Client: The target is a DNA-binding transcriptional MerR regulator from Actinomycetes.

Target sequence: MPDVEDRLSIGDVAARTGLSVHTLRFYEREGILANPIERTVGGRRYYSSHDVAWLNLCLVLRGSGMPLPTIRRYTELARQGDGTEAERLALLREHEQSVLEQIRSLNQSLDLIRHKVAIYEDYLEGSVPLTD

Starting nanobody: QVQLQESGGGLVQAGGSLRLSCAASGRNFYPLQMGWYRQAPGKERELVATINILGIANYADSVRGRFTIARDNAKNTVYLQMNSLNPEDTAVYYCNAIALLGGKPEPYDYWGQGTQVTVSS

In silico complex, binder last:
Amino acid sequence: MPDVEDRLSIGDVAARTGLSVHTLRFYEREGILANPIERTVGGRRYYSSHDVAWLNLCLVLRGSGMPLPTIRRYTELARQGDGTEAERLALLREHEQSVLEQIRSLNQSLDLIRHKVAIYEDYLEGSVPLTD
Amino acid sequence: QVQLQESGGGLVQAGGSLRLSCAASGRNFYPLQMGWYRQAPGKERELVATINILGIANYADSVRGRFTIARDNAKNTVYLQMNSLNPEDTAVYYCNAIALLGGKPEPYDYWGQGTQVTVSS
Repeated sequence: MPDVEDRLSIGDVAARTGLSVHTLRFYEREGILANPIERTVGGRRYYSSHDVAWLNLCLVLRGSGMPLPTIRRYTELARQGDGTEAERLALLREHEQSVLEQIRSLNQSLDLIRHKVAIYEDYLEGSVPLTD
Repeated sequence: QVQLQESGGGLVQAGGSLRLSCAASGRNFYPLQMGWYRQAPGKERELVATINILGIANYADSVRGRFTIARDNAKNTVYLQMNSLNPEDTAVYYCNAIALLGGKPEPYDYWGQGTQVTVSS
């Protein structure tokens, strides 16, 4: 099946990713989004559906706390391709540990919240007075 | 092996509705964007709608306001609710996913085999 979307404008990319054009141009400068001039014929700027997919991956990484320089490095390694798998894995393993720590912290917060919920439920049923 | 399977196509009268579903099967399949494209006889395949992993939807102008795309990330399934159908919507509808597959370093395109939608006047 042919790739039907090799002619996306920067506005199309913005619409599909939820990013502003300003943010997209920043990502071009930072090397996270491919420079469209190398993809154009006649000077027009086009992006592909793969550029959108890469950005969506980067949004997941960014939203889970991966630093921008790390995302840039990961993007550089992915563009180089073969031979960079071990370094890409190392970056992802470090981020995996960070996300696992975030999950642990949220679970601790949830335990406290559930305790407080139970206290207020008991109070509203008239079983015990509220305590702090 | 990744497979995208469309369902829900068929024949419907103008003004009617259909709901398309596309389920992805395969181990370690992580769709970053899913979408629907359509191709009518003698025409090029065209975008209908996309939705990314964060739930941001995008629609072709010809279907905006009539079609709604939604996804269930837990089931790797995308849906297209098609309302107020007219004969110009007649086409083969293809599911698309751009996804990470385990063991591959970069996203790749995946396509279904298509489902026919026919809108009679």

Consultant: All structures and binding effects here are computed predictions, so experiments might show something different.

Client: What does tryptophan in place of the binder's Asn52, in CDR2, do?

Consultant: It is predicted to be neutral. Asparagine hydrogen-bonds to target Asn56, whereas tryptophan bonds to the backbone of target Thr17 and rests against Thr17 and Leu59. The exchange seems roughly even, so the starting design remains our template, the best so far.

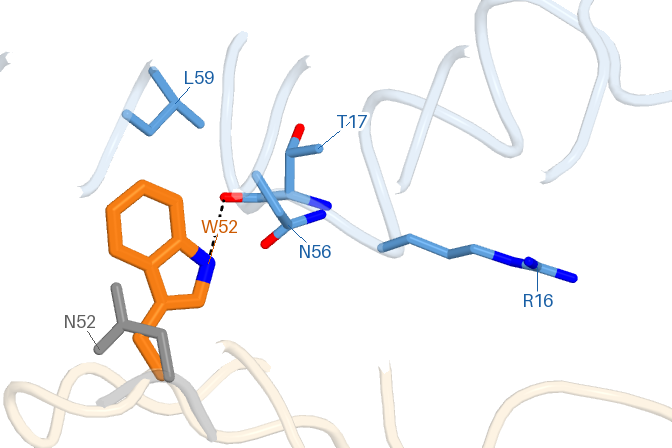
Tryptophan in place of Asn52 near target Thr17, Asn56 and Leu59, with the old side chain gray, the new one orange and target residues blue. Here and below, any dashes link polar atoms that lie close in one sampled model; some don't hold up in repeat predictions, and the text doesn't count them.

Client: What about glycine in place of Tyr108 and glutamate in place of Asp109, in CDR3?

Consultant: The pair is predicted to strengthen binding greatly and becomes the template. Asp109 hydrogen-bonds to target His50, while the longer glutamate forms a salt bridge with target Arg16. Tyr108 only grazes His50, and glycine makes no lasting contact. Binder Tyr37 also gains packing against Arg16. The charge pairing plausibly helps, but this step cannot separate the mutations.

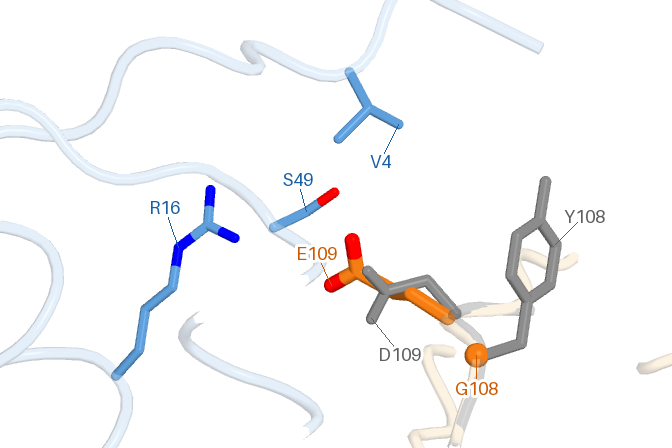
Glutamate in place of Asp109 and glycine in place of Tyr108, with target Val4, Arg16 and Ser49.

Client: And phenylalanine in place of Leu54, in CDR2?

Consultant: That comes out ahead in the prediction and joins the template. Leucine touches target Gly63, while phenylalanine covers Val60 too. The broader ring probably buries more of this helical surface, where glycine's lack of a side chain leaves room.

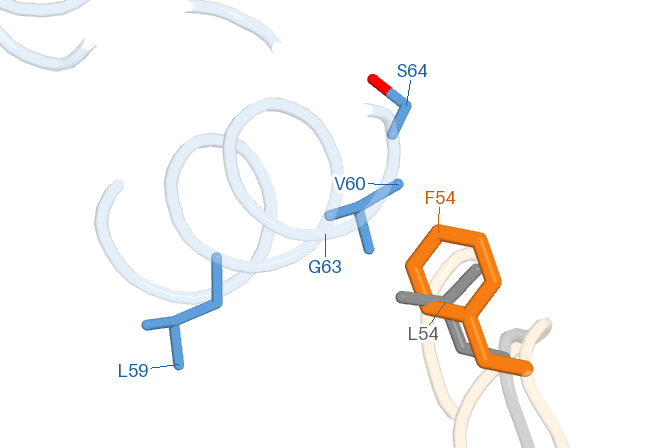
Phenylalanine in place of Leu54, beside target Val60 and Gly63.

Client: How does asparagine in place of Gln33, in CDR1, fare?

Consultant: Predicted binding hardly changes. Glutamine skims target Arg16 and Asn56, and the shorter amide hydrogen-bonds to Asn56. That bond may only repay the cost of displacing water. The template stays.

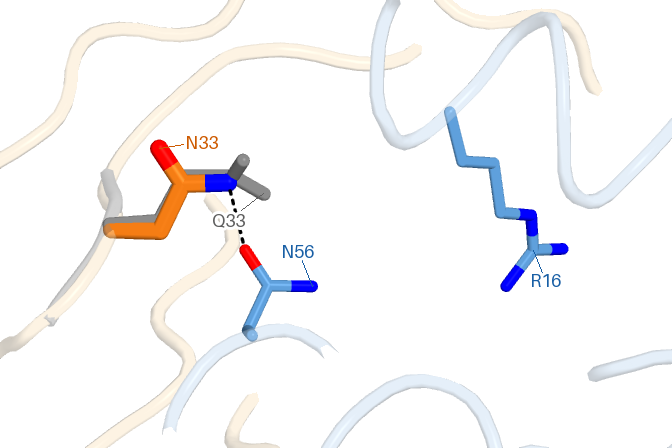
Asparagine in place of Gln33, with target Arg16 and Asn56.

Client: What happens with phenylalanine in place of neighboring Leu32?

Consultant: The calculation has no real preference, so leucine stays. It already lies against target Leu57 and Val60, and the ring keeps those contacts while adding Asn56. Leucine apparently covers this hydrophobic patch well enough.

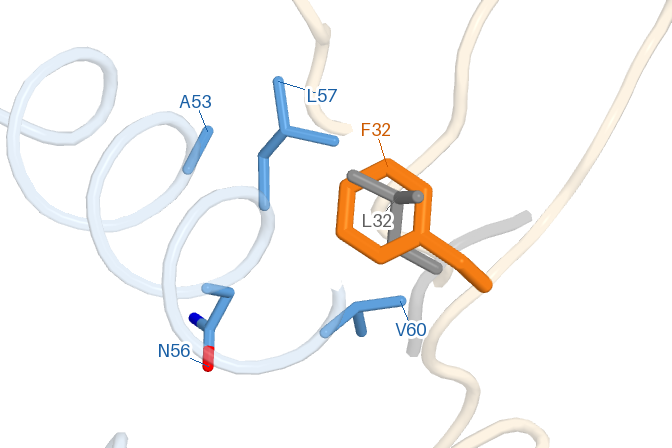
Phenylalanine in place of Leu32, near target Asn56, Leu57 and Val60.

Client: Suppose we combine phenylalanine in place of Leu32, leucine in place of Ile53, leucine in place of Phe54 and valine in place of Pro107?

Consultant: That is a far poorer predicted binder and is dropped. In the template, binder Leu32, Ile53 and Phe54 converge on target Val60, while Pro107 in CDR3 sits against target Ala53, Trp54 and Leu57. The variant cannot be placed reliably, so its contacts offer no explanation. Undoing the favorable Phe54 mutation may contribute.

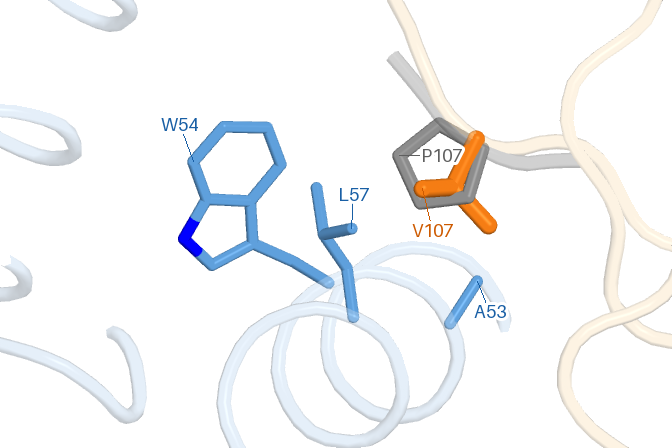
Valine in place of Pro107, overlaid on the template's pose beside target Ala53, Trp54 and Leu57.

Client: What about proline in place of Leu32, tyrosine in place of Phe54, asparagine in place of Leu100 and threonine in place of Pro105?

Consultant: Together they come out about level in the prediction, leaving the template unchanged. Tyrosine keeps the ring packing and adds hydrogen bonds to the backbone of target Val60 and Ser64, while Thr105 in CDR3 bonds to target Arg88. However, binder positions 32 and 100 both lose target Leu57, so gains and losses may cancel.

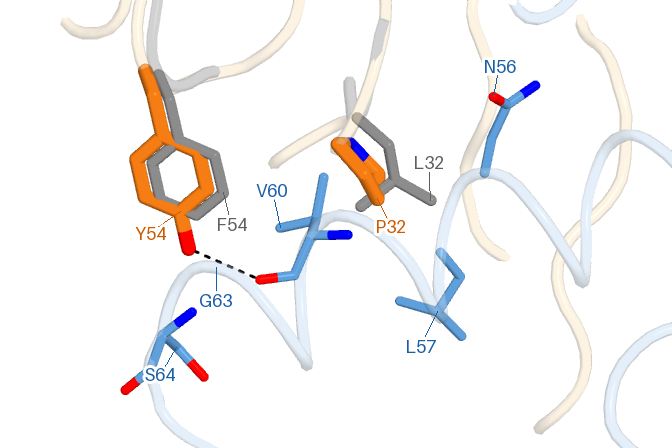
Tyrosine in place of Phe54 and proline in place of Leu32, with target Leu57, Val60, Gly63 and Ser64.

Client: And methionine in place of Leu100, in CDR3?

Consultant: This mutation is predicted to be neutral and is not kept. Either hydrophobic side chain leans on target Leu57, so methionine's flexibility seems to add little.

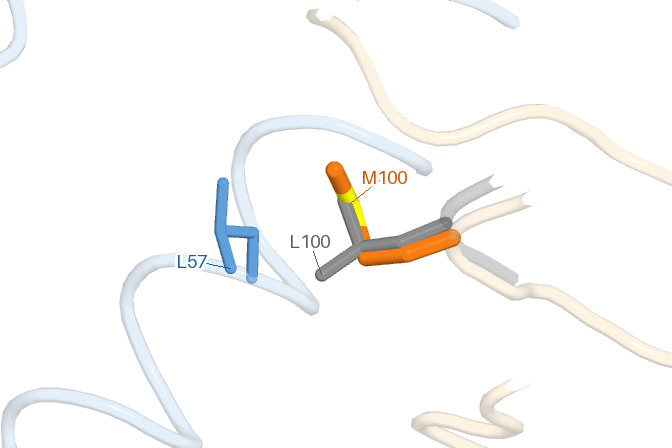
Methionine in place of Leu100, next to target Leu57.

Client: What does histidine in place of Pro107 do?

Consultant: It is strongly disfavored by the calculation, so proline stays. Histidine keeps target Ala53 and hydrogen-bonds to His50, but gives up Trp54 and Leu57. The binder shifts, and its Glu106 loses a bond to target His50 and packing against Trp54. A larger, more polar ring probably fits this nonpolar patch badly.

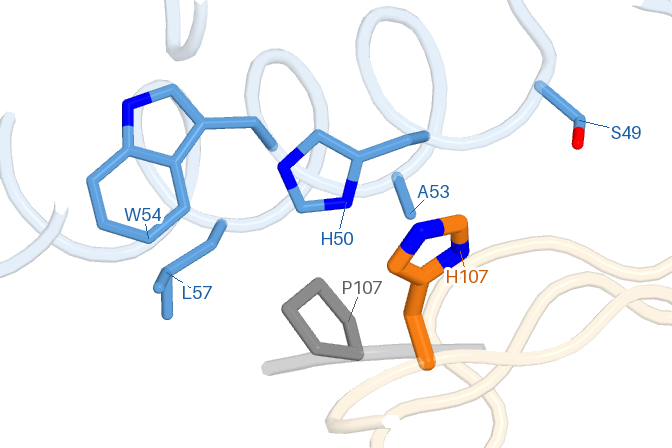
Histidine in place of Pro107, with target His50, Ala53, Trp54 and Leu57.

Client: How about tyrosine in place of Phe54, tyrosine in place of Asn58, isoleucine in place of Leu100 and serine in place of Glu106?

Consultant: The set is predicted to weaken binding, and the template stands. Tyr54 again bonds to the target backbone, but Tyr58 in CDR2 trades a hydrogen bond to the backbone of target Ala15 for simple packing. Ile100 scarcely reaches target Leu57, and the short Ser106 largely lets go of target His50 and Trp54. No single loss can be blamed.

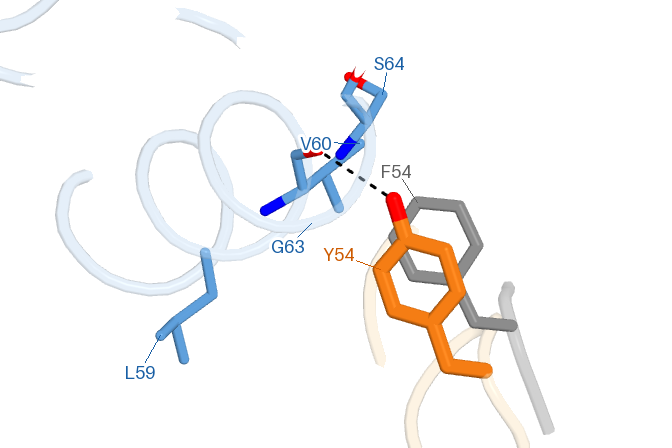
Tyrosine in place of Phe54, near target Val60, Gly63 and Ser64.

Client: What follows from aspartate in place of Ile98 and isoleucine in place of Leu100, both in CDR3?

Consultant: Predicted binding is about the same, so neither is adopted. Ile98 rests on target Ala53 and Asn56; aspartate keeps the former contact and hydrogen-bonds to the latter. Ile100 again loosens from target Leu57, while binder Gln33 gains a bond to the backbone of target Arg16. Polar contacts may offset the lost packing.

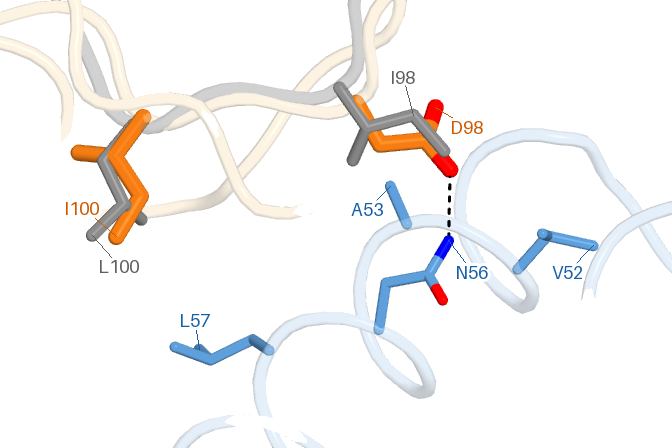
Aspartate in place of Ile98 and isoleucine in place of Leu100, with target Ala53, Asn56 and Leu57.

Client: And valine in place of Pro107, by itself?

Consultant: It is neither favored nor disfavored by the calculation, and the template keeps proline. Valine holds target Ala53 and Trp54, though not Leu57, suggesting that another compact nonpolar residue can serve. Binder Glu106 loses its bond to target His50 without evident cost. Valine alone therefore does not explain the drop in the earlier combined step.

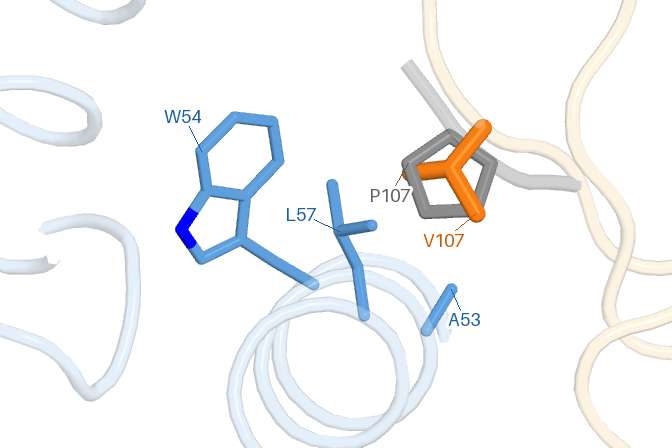
Valine in place of Pro107, beside target Ala53, Trp54 and Leu57.

Client: What about tyrosine in place of Leu32, alanine in place of Ile98, valine in place of Pro105 and lysine in place of Glu106?

Consultant: This variant comes out far behind in the prediction and is set aside. In the template, Leu32, Ile98 and Glu106 line the target helix from His50 to Val60, while Pro105 makes only glancing contact. No dependable binding arrangement emerges for the variant. Altered packing or the charge reversal at 106 could matter, but that is conjecture.

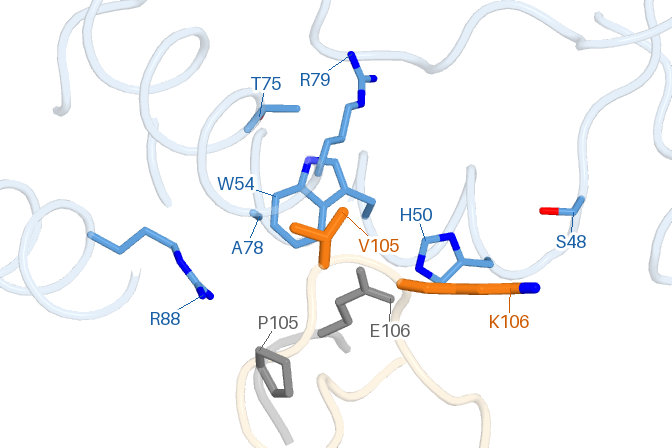
Valine in place of Pro105 and lysine in place of Glu106, overlaid on the template's pose near target His50, Trp54, Arg79 and Arg88.

Client: How about asparagine in place of Gln33, threonine in place of Leu101, aspartate in place of Glu106 and tyrosine in place of Gly108?

Consultant: The combination is predicted to be beneficial and becomes the template. Asn33 hydrogen-bonds to target Asn56, and binder Asn58 gains a bond to the backbone of target Arg16. In CDR3, position 101 has no lasting contact either way, Asp106 loses the bond to target His50, and the restored Tyr108 merely brushes target Ala53. Since Asn33 alone is neutral, the contacts do not fully explain the gain.

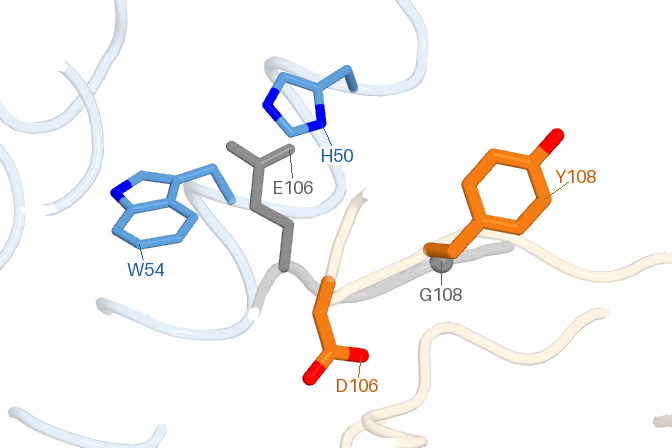
Aspartate in place of Glu106 and tyrosine in place of Gly108, with target His50 and Trp54.

Client: And glutamine in place of Asn33, valine in place of Ile53, asparagine in place of Phe54 and alanine in place of Pro107?

Consultant: These are predicted to be strongly deleterious and are not kept. Val53 still meets target Val60, but Gln33 loses the side-chain bond to target Asn56. Asn54 gives up the ring's cover of target Val60, Gly63 and Ser64, and Ala107 leaves target Ala53, Trp54 and Leu57. The binder shifts, plausibly because both packing sites are stripped together.

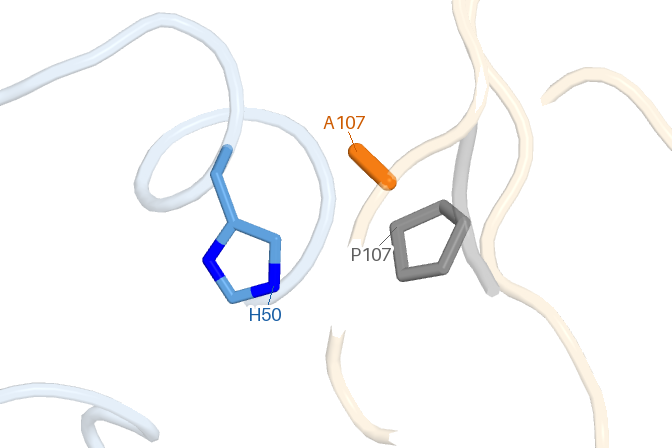
Alanine in place of Pro107 near target His50, with the old binder overlaid on the new pose.

Client: Which design is best overall?

Consultant: The current template, a far better predicted binder than the start, with a confidently modelled interface. It carries Asn33, Phe54, Thr101, Asp106 and Glu109, with position 108 back to tyrosine.

Final sequence: QVQLQESGGGLVQAGGSLRLSCAASGRNFYPLNMGWYRQAPGKERELVATINIFGIANYADSVRGRFTIARDNAKNTVYLQMNSLNPEDTAVYYCNAIALTGGKPDPYEYWGQGTQVTVSS

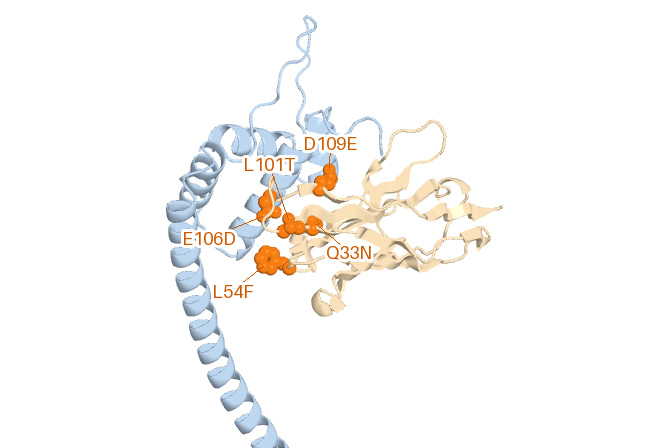
The final complex, with the target pale blue, the binder pale orange and side chains that differ from the start as orange spheres.

Client: So what does this target want from a binder?

Consultant: The predictions favor nonpolar cover along the target's helical surface from Ala53 to Ser64. That means an aromatic ring at binder position 54 over target Val60 and Gly63, hydrophobic residues at 32 and 53 alongside it, and compact proline or valine at 107 against target Ala53 and Trp54.

Around that core, the favored design pairs binder Glu109 with target Arg16 and binder Lys104 with target Asp82. Its Asn58 bonds to the backbone of target Ala15 and Arg16, and its Asn33 to target Asn56, though none of these polar contacts is shown to help alone.

The predictions argue against histidine at 107 and urge caution in changing several packing residues together. An added hydrogen bond is no guarantee of stronger predicted binding, especially when it costs hydrophobic contact.